# Mutating a nanobody against phosphoribosylpyrophosphate synthetase

Target, from the *Pricia antarctica* enzyme (possibly a single domain): MEDEYAKHELEFIKEYKEKGFTDNFRIVKGKLISSETSQEFEPTDLMIMGENRFEGMSNPSDLSILYAIKAPDGLKGTLLMAYGPNADISQHEFIEQIPEADQADRVDEPL

Starting nanobody: DVQLVESGGGLVQPGGSLRLSCAASESSLINYRIAWYRQGPGEQRELVAVIDPSGGTIYADSVKGRFTISRDNAKNMVYLLMSNLRPEDTAVYYCNRRANVPWGQGTQVTVSS

Here is the predicted structure of the unmutated complex.
């Protein structure tokens, strides 16, 4: 039996890559870091272009969110974040500061 | 309206409880991630709890087990239930949906004997 959490995550990642969101982003010490360029960005440099939510297999506190993020100079990528007892609140503090794109410019489905 | 209104603060003894409310007058909160922040005297504003539209939550380590963030979509409200309050929880509490949205006035919580 497939893990619905893992299946949904991989499908969204593939869809975002097809739309040009090919970088893998991470948050380290209050900066977003590009795997492709090693550039660091502040939240105000960025724009959330989409987000998708996933539940864990058997624990309702195992929610994860995949963000599609646009950075300067045409750089686009995804960031995976977790909720639950092991989640790092400092990453959520970072995300709270990033502007969201207008609905017409988003690349995900509305909630 | 991009601003949210906080209420429910007050003076409470250590060990007491309060429930804060976060309301929006002209916008539905149902699809928004909503967070509570607090700012103590002379301190920077810090994130306390987050509730996602899907119901996922996260808490600062300092409040885990004592605070519960919740949402009532029928009333268009987000709440912060604070239990077993301590003097260090004294702060102005704010709710917001994004950091780039103007902050409300907040609601003062004072924990003192």
């Amino acid at each position: 039996m497939e893990d619905e959490y893992a299946k949904h995550e991989l499908e969204f990642i593939k869809e975002y890559k097809e739309k040009g969101f090919t970088d893998n982003f991470r948050i380290v010490k209050g900066k977003l870091i590009s795997s492709e360029t090693s550039q660091e960005f502040e939240p105000t440099d960025l724009m959330i272009m989409g987000e998708n939510r996933f539940e864990g297999m058997s624990n309702p506190s195992d929610l994860s969110i995949l963000y599609a993020i646009k950075a300067p100079d045409g750089l686009k990528g995804t960031l995976l974040m977790a909720y639950g007892p092991n989640a790092d609140i400092s990453q959520h503090e970072f995300i709270e500061q990033i502007p969201e794109a207008d609905q017409a410019d988003r690349v995900d489905e509305p909630l | 309206d991009v601003q949210l209104v906080e209420s429910g603060g007050g003076l409470v003894q250590p060990g007491g409880s309060l429930r804060l409310s976060c309301a929006a007058s002209e916008s539905s909160l149902i699809n928004y991630r909503i967070a509570w922040y607090r700012q103590g005297p002379g301190e920077q504003r810090e994130l306390v709890a987050v509730i996602d539209p899907s119901g996922g939550t996260i808490y600062a380590d300092s409040v885990k087990g004592r605070f519960t963030i919740s949402r009532d979509n029928a009333k268009n409200m987000v709440y912060l239930l604070m239990s077993n309050l301590r003097p260090e929880d004294t702060a102005v509490y704010y709710c917001n949906r994004r950091a780039n949205v103007p902050w409300g006035q907040g609601t003062q919580v004072t924990v003192s004997s």

The target site combines a strand surface bearing R53, L63 and Y67, a loop through Y83 and A87, and a helix running from I89 to Q97, with E100 and L111 beyond it. Numbering is sequential along each chain, not by an antibody scheme.

All structures and binding effects here are computed, and none is measured in a laboratory. Each variant is built on, and compared with, the best design so far, called the working design.

## P53W

Q: Binder P53, in CDR2, rests against target R53. Is P53W predicted to weaken or strengthen the association?

A: It weakens it greatly in the model, and no reliable complex emerges. Tryptophan may be too bulky here, or the loop may need proline's rigidity. The starting design stays.

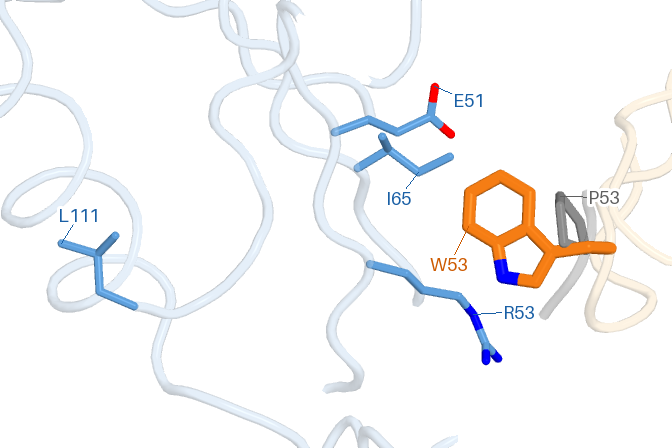
P53W near target E51, R53, I65 and L111, with the old side chain gray, the new one orange and target residues blue. In every panel, a dashed line is a polar contact in that particular model; only those that persist from model to model count as bonds in the text.

## D52E

Q: Binder D52, in CDR2, forms a salt bridge with target R53 and touches L63 and Y83. Which is predicted to bind more tightly, the D52E variant or the working design?

A: The working design, by far. The variant finds no convincing placement. Its charge is unchanged, so glutamate's extra length is the likely problem.

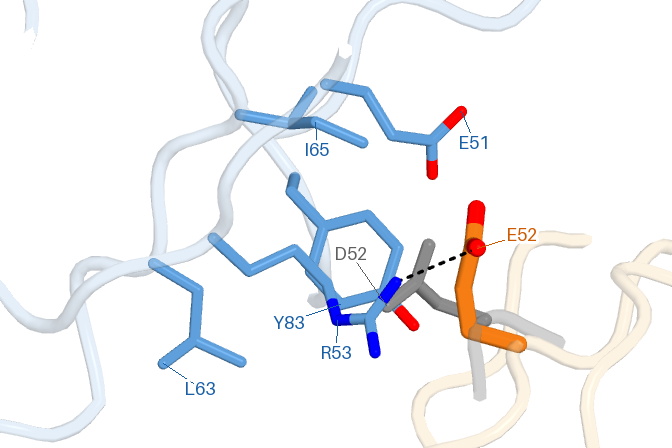
D52E beside target R53, L63, I65 and Y83.

## I30S and S54V

Q: Binder I30, in CDR1, has no lasting target contact, while S54, in CDR2, touches target L63. Do I30S and S54V strengthen or weaken the modelled complex?

A: They strengthen it, and both enter the working design. V54 meets target R53 as well as L63, S30 makes no steady contact, and binder N31 loses target L111. Broader packing at 54 may contribute, but the two mutations cannot be credited separately.

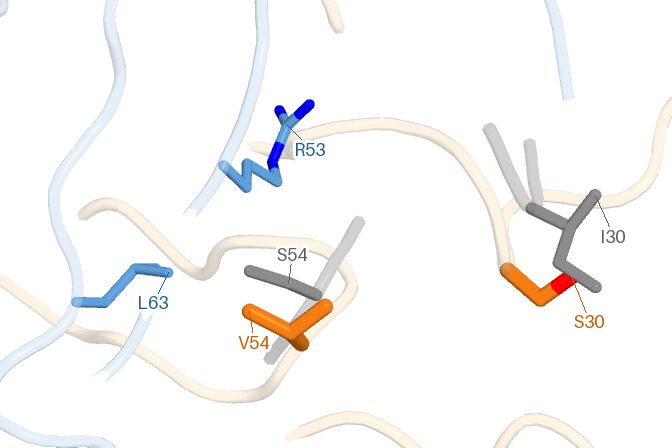
The S54V and I30S variant, with target R53 and L63.

## D52W and I58F

Q: Binder D52 now hydrogen-bonds to target Y83 alongside its earlier contacts. Binder I58, also in CDR2, lies against target Y83, A87, I89 and H92. Do D52W and I58F help or hurt predicted binding?

A: They hurt badly, leaving no trustworthy pose. The pair removes the charge facing target R53 and adds bulk at both positions, and either could be responsible.

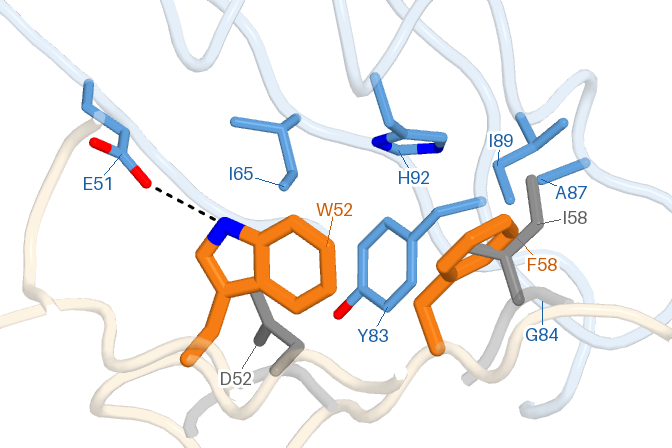
D52W and I58F among target E51, I65, Y83, A87, I89 and H92.

## R33H and I58L

Q: Binder R33, in CDR1, hydrogen-bonds to target Y67 and forms a salt bridge with E96. Binder I58 sits between the target's loop and helix. Do R33H and I58L weaken or strengthen the computed association?

A: They weaken it sharply, and the model cannot place the binder with confidence. Histidine is shorter than arginine and mostly neutral, while leucine branches farther from the backbone than isoleucine. Either difference could spoil the fit.

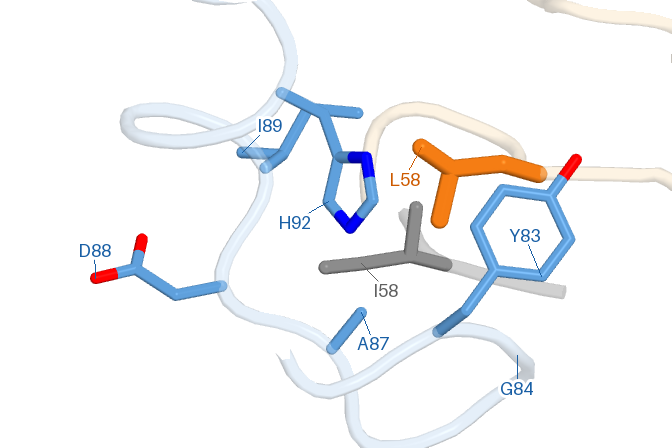
I58L near target Y83, A87, I89 and H92.

## N100F

Q: Binder N100, in CDR3, only grazes target residues E96 to P99. Between the N100F variant and the working design, which has the tighter predicted binding?

A: The working design. F100 finds no stable contact, binder D52 loses target L63, and V54 loses both R53 and L63. These losses in another loop suggest that the whole binder shifts.

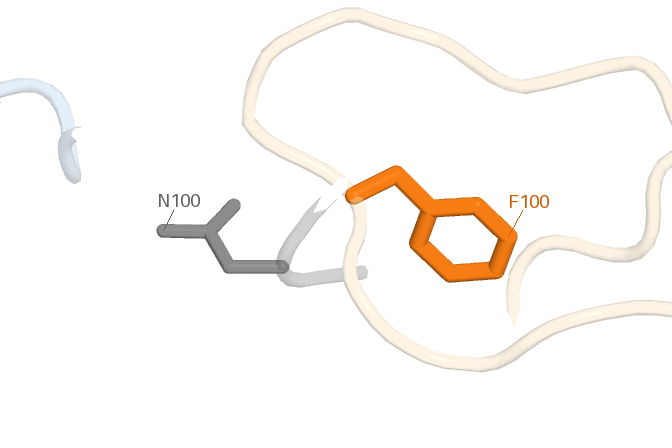
N100F, with the old binder laid onto the new pose and no target residue close enough to draw.

## I58F

Q: Binder I58 nestles against target Y83, A87, I89 and H92. Does I58F alone strengthen or weaken the predicted complex?

A: It weakens it severely, with no credible pose. The ring probably exceeds the available space. This mutation could by itself account for the earlier result with D52W, so that pair says little about tryptophan at 52.

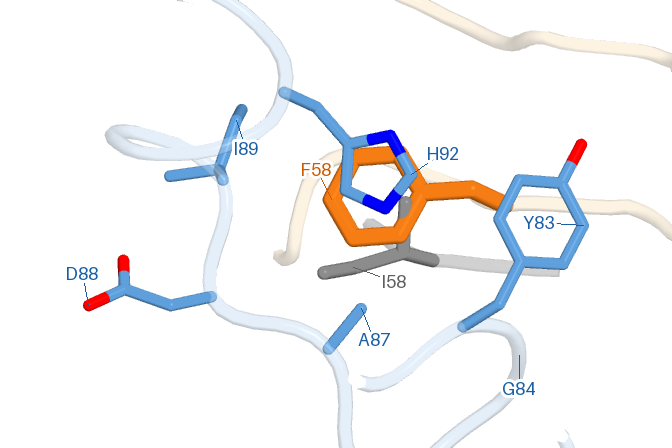
I58F among target Y83, G84, A87, I89 and H92.

## D52P

Q: Binder D52 pairs with target R53, hydrogen-bonds to Y83 and touches L63. In the model, does D52P help or hurt?

A: It hurts greatly, and no dependable complex forms. Proline's side chain can make neither polar bond, and placing it before binder P53 may also distort CDR2.

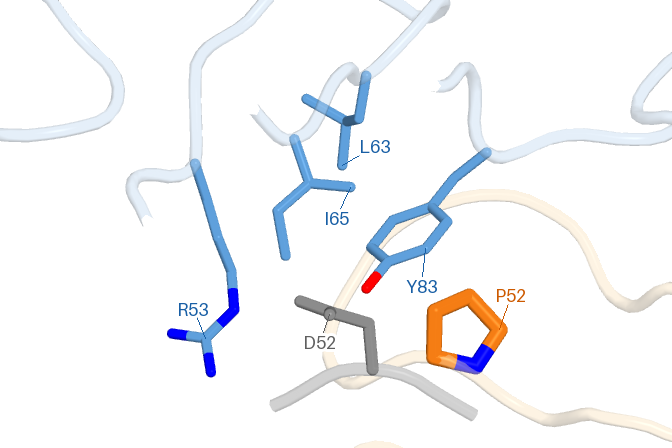
D52P beside target R53, L63, I65 and Y83.

## L29I

Q: Binder L29, in CDR1, makes no persistent contact with the target. Is L29I expected to weaken or strengthen the association?

A: It is predicted to strengthen it, and the mutation is carried forward. I29 has no steady contact either, but binder N31 regains target L111. A subtle reshaping of CDR1 is plausible, though the contacts do not establish the cause.

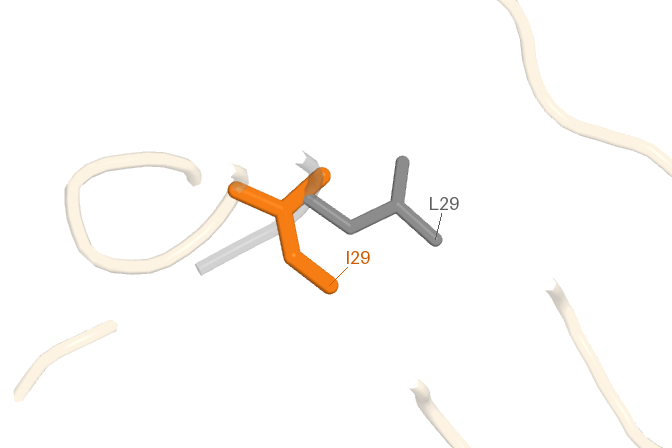
L29I, with no target residue near enough to draw.

## I58V

Q: Binder I58 currently touches target Y83, A87, D88, I89 and H92. Which is predicted to hold the target more tightly, the I58V variant or the working design?

A: The variant, which becomes the working design. V58 keeps all these contacts except D88. Valine retains isoleucine's branching next to the backbone with one carbon fewer, which probably suits a tight, largely nonpolar space, consistent with the result for phenylalanine.

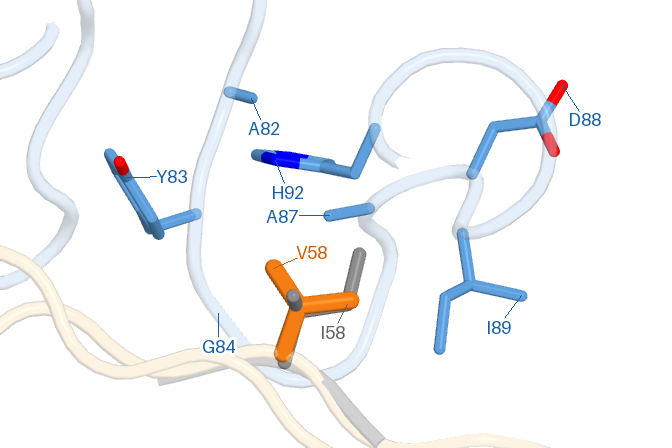
I58V among target Y83, A87, D88, I89 and H92.

## R98K

Q: Binder R98, in CDR3, hydrogen-bonds to the backbone of target I95 and I98 and lies against E96 and E100. Does R98K strengthen or weaken the computed complex?

A: It does neither, so R98 stays. K98 preserves these contacts and forms a salt bridge with target E100, while binder R97 loses its own bridge to that residue. Either long, positive side chain seems able to serve this end of the helix.

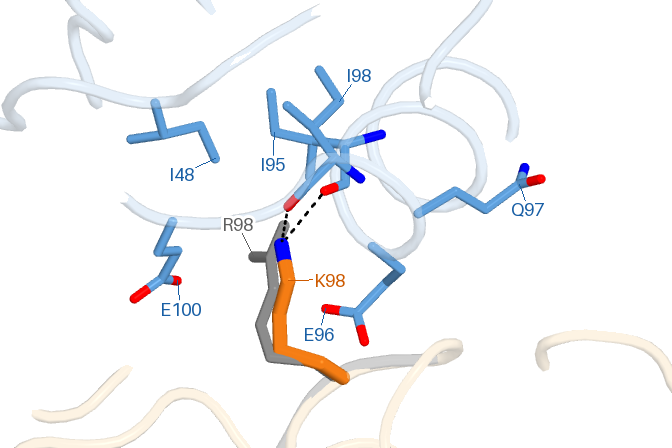
R98K near target I95, E96, I98 and E100.

## R33K and P53R

Q: Binder R33 hydrogen-bonds to target Y67, Y83 and H92 and pairs with E96. Binder P53 touches target R53 and L111. Do R33K and P53R help or hurt modelled binding?

A: They hurt severely, and the binder has no reliable placement. Lysine keeps the charge but lacks arginine's spread of hydrogen-bond donors. The mutation at 53 removes proline and puts a bulky positive group near target R53. Their effects cannot be separated.

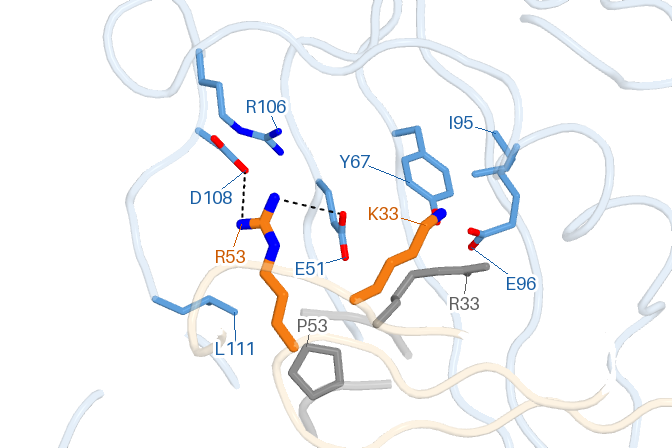
R33K and P53R, with target E51, Y67, E96, D108 and L111.

## V58T

Q: Binder V58 contacts target Y83, A87, I89 and H92. Does V58T weaken or strengthen the predicted association?

A: It weakens it. T58 gains a hydrogen bond to target H92, which binder V50 now also touches, but it loses Y83. Threonine and valine are similar in shape, so nonpolar packing appears to be worth more here than the added bond.

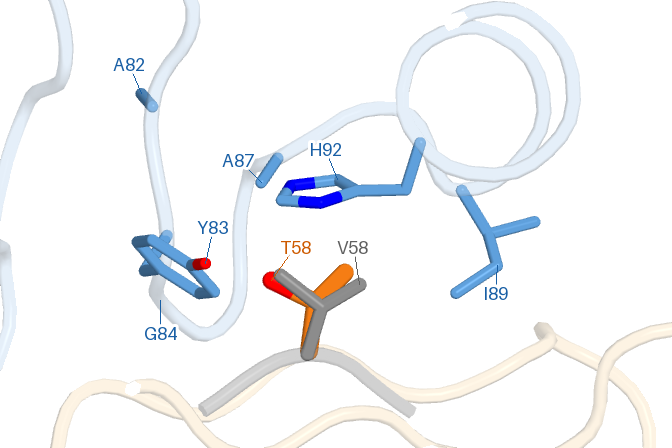
V58T beside target Y83, A87, I89 and H92.

## D52E and G56A

Q: Binder D52 engages target R53, L63 and Y83, while G56, in CDR2, just brushes the latter two. Which binds more tightly in the model, the variant with D52E and G56A or the working design?

A: The working design, by a wide margin. E52 keeps aspartate's contacts, A56 packs against target L63 and Y83, and binder R98 gains a salt bridge to target E100. However, binder T57 loses its backbone hydrogen bond to target G84, P53 loses L111, and binder R33 comes close to the like-charged target R53.

CDR2 may be displaced to make room. That fits the earlier result for D52E alone, although G56A may share the blame.

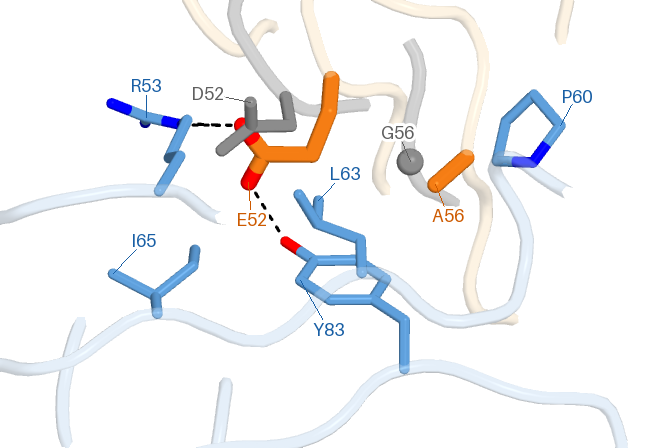
D52E and G56A near target R53, L63, I65 and Y83.

## A35V and G56A

Q: Binder A35, in CDR1, scarcely reaches target E96, and G56 lightly touches target L63 and Y83. Do A35V and G56A strengthen or weaken the modelled complex?

A: They weaken it. Both new side chains pack against those neighbors, and binder R98 gains a salt bridge to target E100. Yet binder Y37 loses its hydrogen bond to target E96, and P53 loses L111. The added bulk may push other contacts apart, but neither mutation is tested alone.

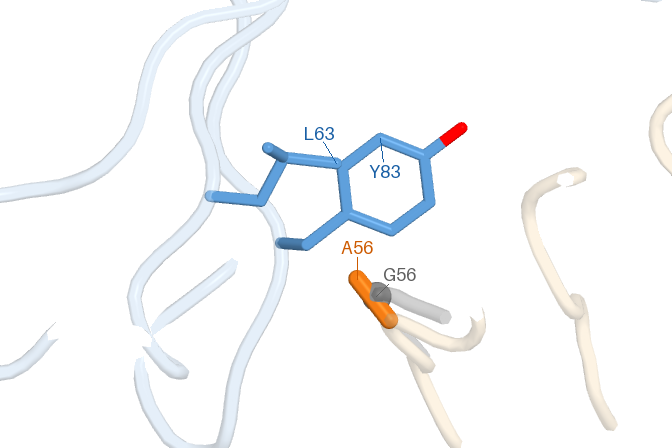
G56A beside target L63 and Y83.

## V54E

Q: Binder V54 leans on target R53 and L63. Is V54E predicted to help or hurt?

A: Neither, and V54 stays. E54 touches the same residues without forming a salt bridge to target R53, while binder N31 and P53 both lose target L111. Position 54 appears to accept either a nonpolar or an acidic side chain that reaches this surface.

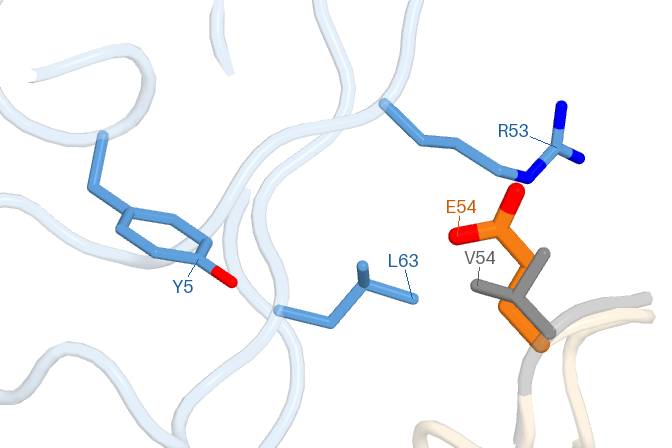
V54E near target Y5, R53 and L63.

## The resulting design

The best design carries L29I, I30S, S54V and I58V. It has a confidently modelled interface and is predicted to bind far better than the start.

Final sequence: DVQLVESGGGLVQPGGSLRLSCAASESSISNYRIAWYRQGPGEQRELVAVIDPVGGTVYADSVKGRFTISRDNAKNMVYLLMSNLRPEDTAVYYCNRRANVPWGQGTQVTVSS

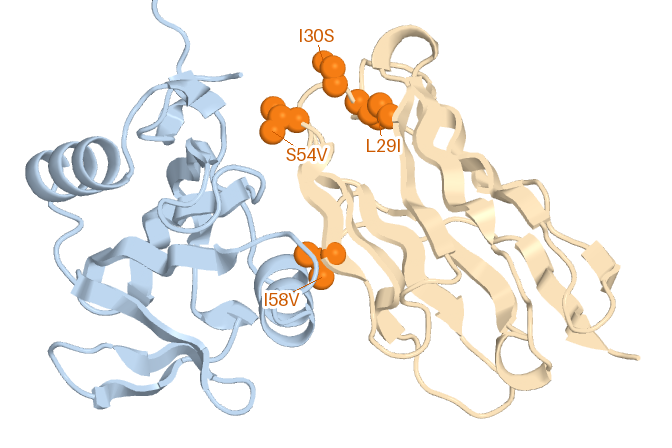
The whole final complex, with the target pale blue, the binder pale orange and side chains that differ from the start as orange spheres.

## What this target wants

The predictions favor a short acidic side chain at binder 52, facing target R53 and Y83, and a small nonpolar one at 58, against target Y83, A87, I89 and H92. Aspartate and valine do best. They also favor keeping binder P53 and R33, the latter linking target Y67, Y83, H92 and E96, although R33 is only ever changed alongside another residue.

Binder 98 suits arginine or lysine at the end of the target helix, and 54 accepts valine or glutamate. Away from direct contact, isoleucine is preferred to leucine at 29. Binder L47, Y37 and A99 hold the helix, T57 and K64 bond to the target loop's backbone, and R97 pairs with target E100, but none of these is tested by mutation.

The predictions argue against glutamate or proline at binder 52, tryptophan at 53, phenylalanine at 58 or 100, threonine at 58, and enlarging 35 and 56 together. On this target, a new contact can come with weaker predicted binding when existing ones are disturbed.